# Design review: a minibinder against signal peptidase I

The target was signal peptidase I from Lactobacillales, possibly a single domain of it. This enzyme family cleaves signal peptides from exported proteins.

Target sequence: PNAGQSMKPTLNAGERVLVQRTNQVARYDVIAFKAPLASKGTYVKRIIGVPGDRIWVNETKLYLSEEPIASDNEALPENASRFDLSEEAAAQLRLFQKIPAGHYFVLGDNRTHSSDSRTFGFVEIQAIEGIVVFKIAPFKEIG

The binder was a 63-residue minibinder with two helices and three strands.

Starting design: DRIARQQREAARRVGVEVEVSDRPVGGIRLAVVTYRSDAQLERKLDRLAEDPDLQVLSVDDVQ

Backbone model:
Amino acid sequence: PNAGQSMKPTLNAGERVLVQRTNQVARYDVIAFKAPLASKGTYVKRIIGVPGDRIWVNETKLYLSEEPIASDNEALPENASRFDLSEEAAAQLRLFQKIPAGHYFVLGDNRTHSSDSRTFGFVEIQAIEGIVVFKIAPFKEIG
Amino acid sequence: DRIARQQREAARRVGVEVEVSDRPVGGIRLAVVTYRSDAQLERKLDRLAEDPDLQVLSVDDVQ
């Protein structure tokens, strides 16, 4: 796998990050979480979809709107975000009209080099280890 | 930033000073860790990793 590539240019090879252990997360936080079932290790991705966001899956295309639904009858806005899903992710997500409680849709910042919710579906709150708050910038003192 | 202050305070509890850059990259700020030798840097990072509220991750090791 292409470890270290998925969050470029936000997080780059050779860098280290400081993670606050918490599951109190919000849209656009960068989170560390436990690997999906089929893989090992730690993932770091950005939250794009949060509970209450409207979703609609047509075959393997996801449409996502950040606007909360006033009623289930409202059509999705024309400006809804669009994503191509794997068959596995689509099967999971098409069960819902909105992102359920404790579920998050995450993407790598390096969209073409990231295995994320487009591939494995939602990240559940129980898998979240914390929020990346800082990049560690070592500064050598001379003198 | 609600979490940056908590992390700076947590770093101080383990004897590590963190200076936060006010130039965020992708919504993530820099935490400057000063050092004089490679050994000192590794000790500071080890201390940060000892705090149960914090975790240090290498970008090279994550997906």

In the starting model, binder strand 2 (R29 to Y35) paired through its backbone with the target strand running from K135 to E141. Binder strand 3 (L54 to L57) paired with target residues V17, V19 and R21. Helix 1 placed I3, A4 and Q7 over target residues L18, Q20, V133 and F134. Helix 2 set L41, L45 and L48 against P138, R16, I136 and L18, with E42 in a salt bridge to R16. The C-terminal tail, V59 to Q63, lay along target residues G4, S6, E15, T42 and V44.

Every structure and binding effect described here was computed, not measured; the effects are plausible, but they remain predictions. Each mutation was made on the running best, meaning the best design up to that point.

## 1. Q7M

Q7M changed a polar residue on the target-facing side of helix 1 to methionine. With Q7M, the binder likely ranked above the starting design, and it became the running best. Q7 had touched target residues L18, Q20, V133 and F134, and its side chain had hydrogen-bonded to the backbone of V19. M7 gave up that bond and kept only L18 and F134. A plausible reason is that a flexible, nonpolar side chain suited those two hydrophobic residues better than an amide did.

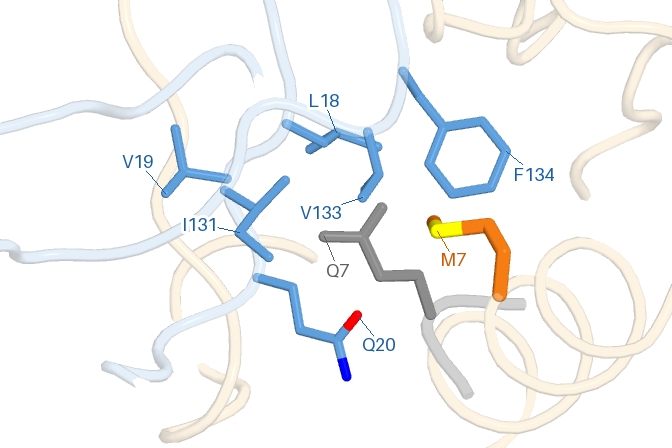
Q7M in close-up, with the old side chain gray, the new one orange and target residues blue, including L18, V19, V133 and F134. These views use one predicted model apiece and draw its polar contacts as dashes; the description keeps to bonds found in a majority of the models.

## 2. Q6W

Q6W put a large aromatic residue next to M7 on helix 1. The binder with Q6W was predicted to bind the target far less avidly than the running best, which stayed in place. Q6 had made only glancing contact with target Q20, whereas W6 reached Q20, T22, I131 and V133. Around it, M7 lost L18, and both I3 and V20 lost F134. The new contacts may have come at the expense of neighboring ones, with a mostly nonpolar ring replacing a polar side chain beside polar Q20.

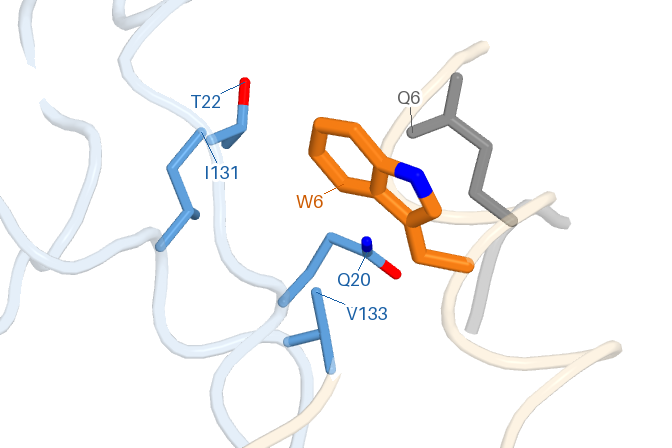
Q6W in close-up, with the old binder laid onto the new pose and target residues Q20, T22, I131 and V133 drawn.

## 3. L45F

L45F swapped leucine for phenylalanine in the middle of helix 2. Once L45F was in the sequence, predicted affinity was much lower, so the mutation was dropped. F45 still packed against target residues R16 and I136, just as L45 had. The losses were on strand 2, where V33 and Y35 no longer paired with the backbone of F139 and T34 left E141. The bulkier ring may have fitted less well, but the contacts at position 45 do not account for so large a drop.

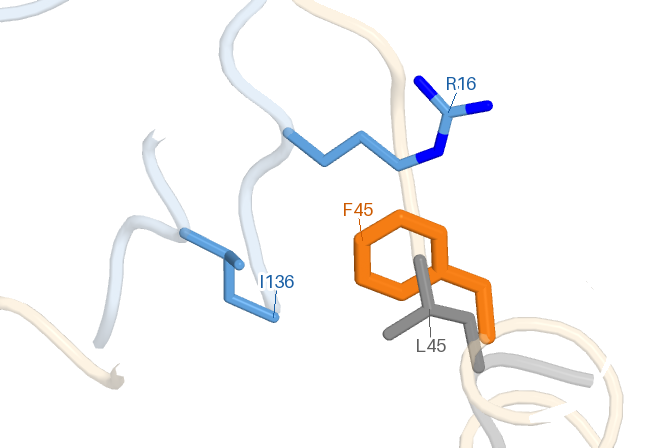
L45F in close-up, with target residues R16 and I136.

## 4. D53H

D53H replaced an acidic residue with histidine in the loop leading into strand 3. Adding D53H to the binder was expected to make binding much weaker, and the running best did not change. The backbone pairing between position 53 and target R21 survived. Farther off, Y35 lost its pairing and packing with F139, and T34 lost E141, while L54 gained L18. One possible factor is the loss of a negative charge close to positively charged R21.

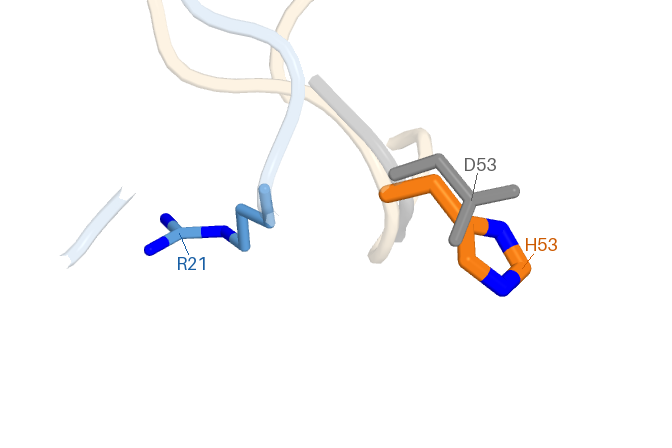
D53H in close-up, with target residue R21.

## 5. A31S

A31S exchanged a small nonpolar residue for a small polar one in the middle of strand 2. The binder with A31S was predicted to underperform the running best by a wide margin, and it was set aside. A31 had packed on target F134 and paired through its backbone with K135 and A137. S31 kept F134 but lost both pairings, and the whole pose shifted. The added hydroxyl may have been poorly suited to a spot against an aromatic ring.

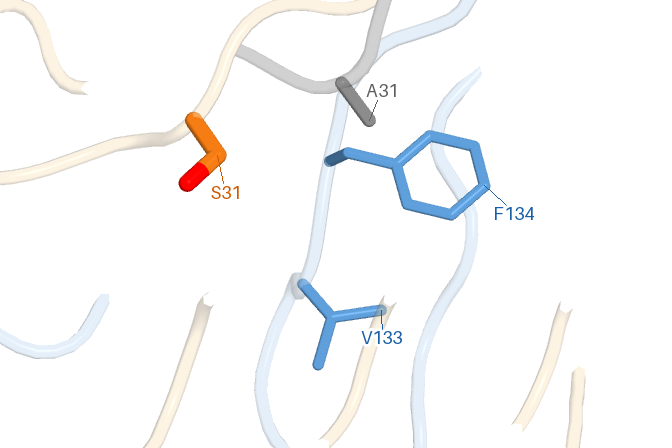
A31S in close-up, with the old binder laid onto the new pose and target residues V133 and F134 drawn.

## 6. V20I

V20I lengthened a nonpolar side chain on strand 1. The predicted affinity conferred by V20I exceeded that of the running best, so this mutant, carrying Q7M and V20I, took its place. Both V20 and I20 packed on target F134. Isoleucine's extra carbon probably offered that ring a little more nonpolar surface. The gain came despite losses nearby: G26 no longer bonded to R46, and R29 no longer paired with V133.

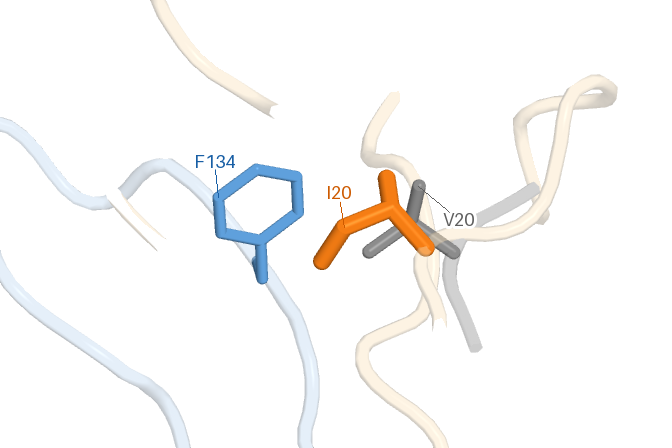
V20I in close-up, with target residue F134.

## 7. E17R

E17R reversed the charge at the start of strand 1. With E17R, the binder likely ranked alongside the running best, and the mutation was not kept. Neither E17 nor R17 held a steady contact with the target, which probably explains why the swap mattered so little. The one recorded change was elsewhere, where L48 on helix 2 lost its packing on target L18.

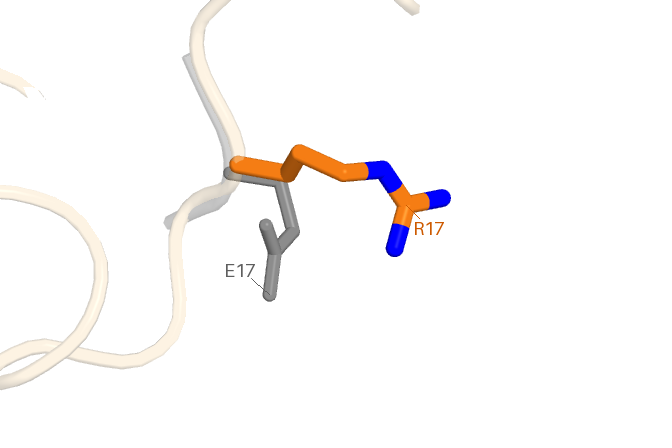
E17R in close-up, with no target residue close enough to be drawn.

## 8. Q6V

Q6V returned to position 6 on helix 1, this time with a small nonpolar residue. The binder with Q6V was predicted to bind the target less avidly than the running best, which was retained. In the running best, Q6 hydrogen-bonded to target Q20; V6 only brushed against it. Valine's side chain cannot form hydrogen bonds, so the loss of that polar contact is a likely reason. L48 also lost L18 and S58 lost R16, while P52 gained a backbone bond to R21.

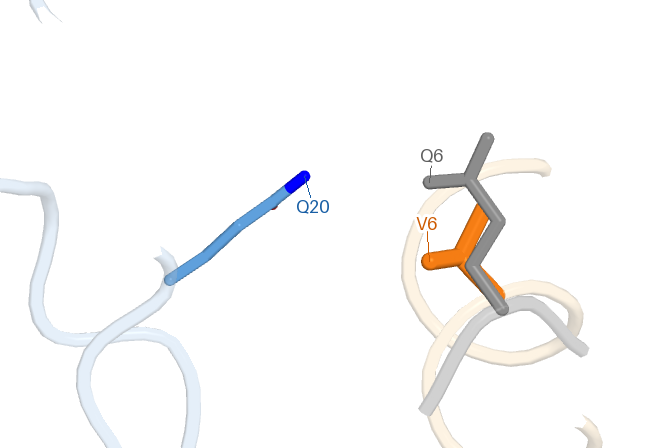
Q6V in close-up, with target residue Q20.

## 9. I28L

I28L traded one branched nonpolar residue for another in the loop before strand 2. Once I28L was in the sequence, predicted affinity was about unchanged, and the running best stood. Both residues packed on target T10 and K135, with L28 touching V133 where I28 had touched F134. The two side chains are equal in size and similarly greasy, which fits the near tie.

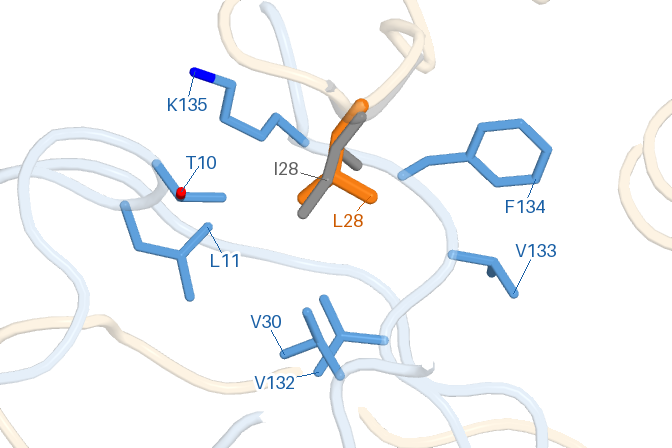
I28L in close-up, with surrounding target residues including T10, V133, F134 and K135.

## 10. K44Y

K44Y replaced a charged lysine with tyrosine on helix 2. Adding K44Y to the binder was expected to make binding tighter, and the mutation was carried forward with Q7M and V20I. Neither K44 nor Y44 had a steady target contact. Elsewhere, I3 gained Q20, M7 gained I136, and G26 regained its backbone bond to R46. Against that, I28 lost T10, L30 lost A137 and A31 lost F134. The contacts do not explain the improvement.

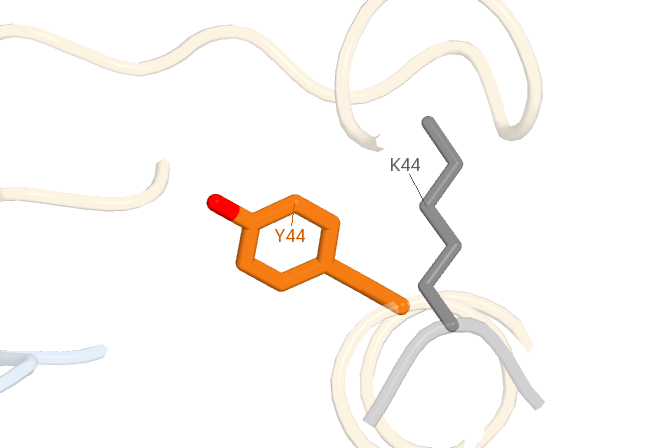
K44Y in close-up, with no target residue close enough to be drawn.

## 11. G26L

G26L gave a side chain to a loop glycine ahead of strand 2. The binder with G26L was predicted to match the running best, which was left as it was. The backbone of residue 26 bonded to target R46 before and after. Because that bond does not involve the side chain, its survival is unsurprising. I28 gained L11 and L57 gained V19, with no clear predicted benefit.

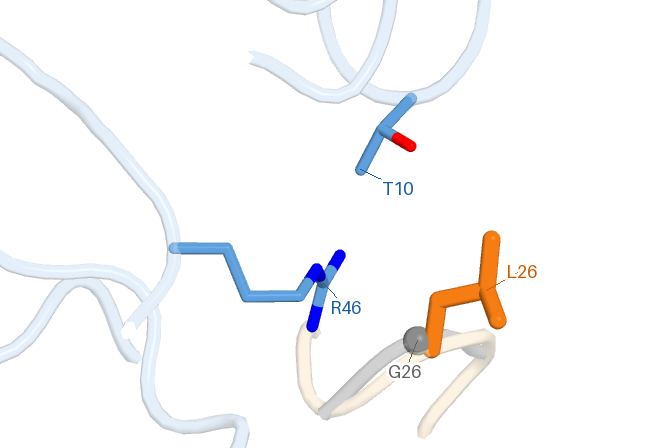
G26L in close-up, with target residues T10 and R46.

## 12. L30R

L30R introduced a positive charge on strand 2. The predicted affinity conferred by L30R about equaled that of the running best, so the design was not updated. Both L30 and R30 packed on target K135. Arginine brought a like charge close to that lysine, yet any repulsion seems to have cost little overall.

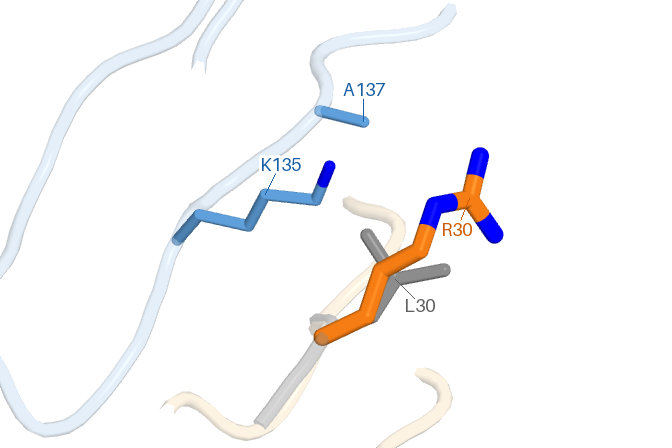
L30R in close-up, with target residues K135 and A137.

## 13. M7F

M7F tested an aromatic residue at position 7 on helix 1. With M7F, the binder likely ranked alongside the running best, and M7 stayed. Both side chains packed on the same target residues, L18, F134 and I136. That suggests this nonpolar patch accepted either a flexible chain or a ring. Nearby, I3 lost Q20 and Q55 lost its bond to E129, while L45 gained I136.

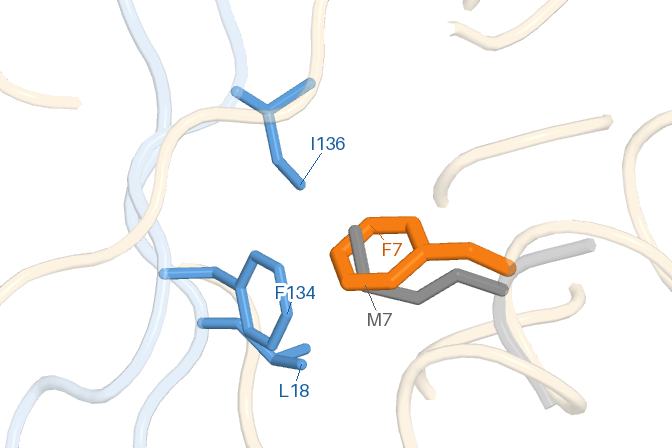
M7F in close-up, with target residues L18, F134 and I136.

## 14. R36E

R36E reversed the charge in the loop after strand 2. The binder with R36E was predicted to bind the target about as avidly as the running best, which was unchanged. R36 had formed a salt bridge with target E141; E36 left two negative charges near each other. A loss might have been expected, and the contacts do not explain its absence.

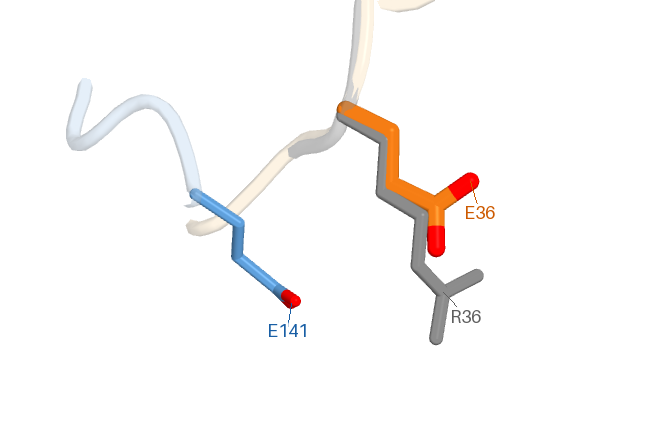
R36E in close-up, with target residue E141.

## 15. L54N

L54N put a polar residue at the start of strand 3. Once L54N was in the sequence, predicted affinity was about the same, and the mutation was not adopted. L54 had packed on target L18 and Q20; N54 kept only L18. I3 and L48 both moved onto L18 as M7 left it, so neighboring nonpolar residues may have made up for the change.

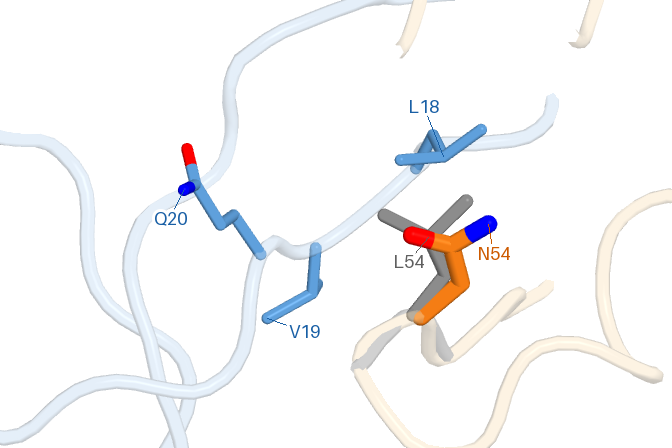
L54N in close-up, with target residues L18, V19 and Q20.

## 16. D38Q

D38Q neutralized an acidic residue near the start of helix 2. Adding D38Q to the binder was expected to make binding no different, and D38 was kept. D38 had formed a salt bridge with target K140, while Q38 made only slight contact with R16. This charge pair seems to have added little to the predicted affinity.

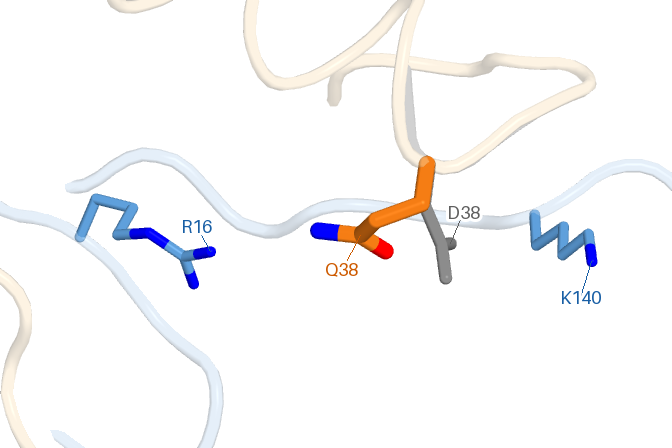
D38Q in close-up, with target residues R16 and K140.

## 17. L48F

L48F enlarged a nonpolar residue toward the end of helix 2. The binder with L48F was predicted to roughly match the running best, which held. L48 had only grazed target L18 and I136; F48 packed firmly on L18 but left I136. L54 gained a backbone bond to R21 and lost Q20. The larger ring's better contact with L18 may have been offset by these losses.

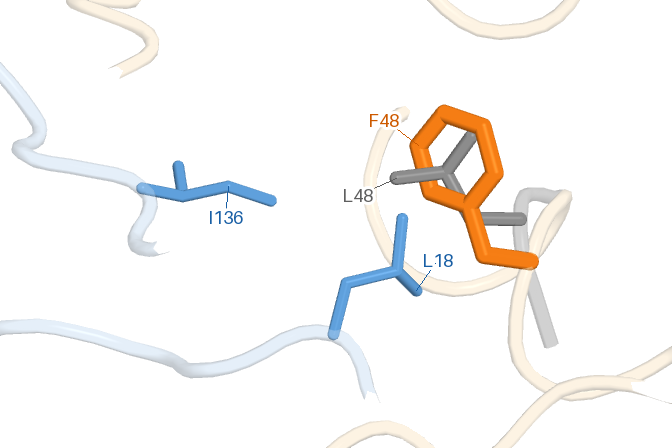
L48F in close-up, with target residues L18 and I136.

## 18. L54I

L54I tried a branched nonpolar residue at position 54 on strand 3. The predicted affinity conferred by L54I about equaled that of the running best, and L54 remained. L54 had packed on target L18 and Q20, whereas I54 only skimmed L18, V19 and R21. L48 picked up packing on L18, which may have balanced the looser fit.

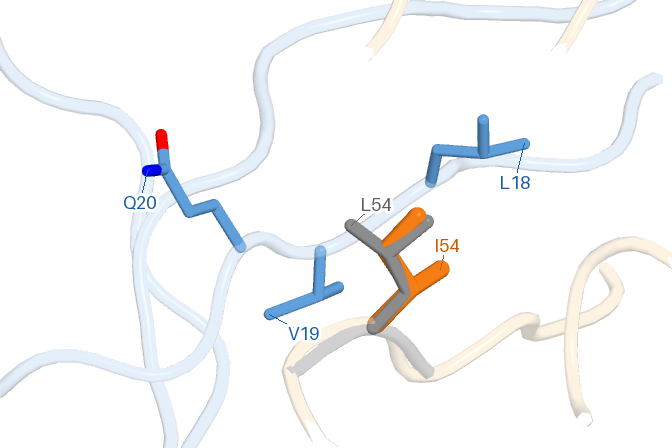
L54I in close-up, with target residues L18, V19 and Q20.

## The resulting design

The overall best was the mutant from trial 10, which carried Q7M/V20I/K44Y. It was predicted to bind far better than the starting design, with a confidently modelled interface.

Final design: DRIARQMREAARRVGVEVEISDRPVGGIRLAVVTYRSDAQLERYLDRLAEDPDLQVLSVDDVQ

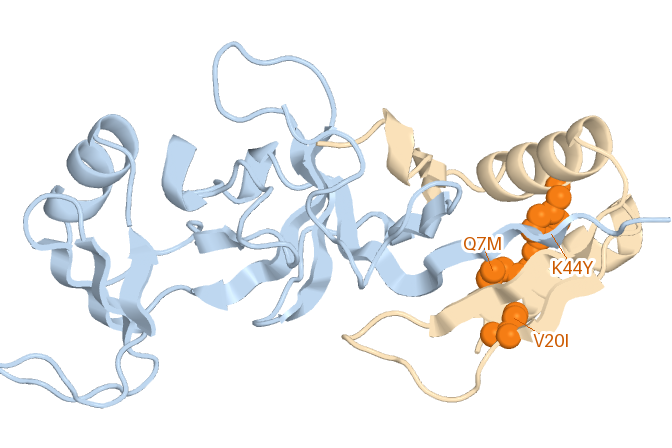
The whole final complex, with the target pale blue, the binder pale orange and the side chains that differ from the start shown as orange spheres.

## What this target wants from a binder

The predictions favored a binder that pairs its strands with both exposed target edges: strand 2 along K135 to E141, and strand 3 along V17 to R21. The C-terminal tail added backbone bonds to G4, S6, T42 and V44, though no mutation tested it.

Between those edges, the hydrophobic patch around L18, F134 and I136 favored nonpolar side chains. At position 7, methionine was predicted to beat glutamine, and phenylalanine did about as well as methionine. At position 20, isoleucine was favored over valine against F134. Position 6, beside Q20, was different: glutamine was preferred to both valine and tryptophan, so a polar residue looks safest there.

Three positions are best left alone on present evidence. A31S, L45F and D53H each brought a large predicted loss, which favors a small nonpolar residue at 31, leucine at 45 and aspartate at 53. Each rests on a single substitution, so the reasons remain tentative.

Other positions were more forgiving. Single changes at 17, 26, 28, 30, 36, 38 and 48, and two at 54, left predicted affinity about the same. The salt bridges from R36 and D38 therefore look like weak places to seek gains. K44Y helped without touching the target, so residues outside the interface deserve testing too, even when the contacts cannot say why they matter.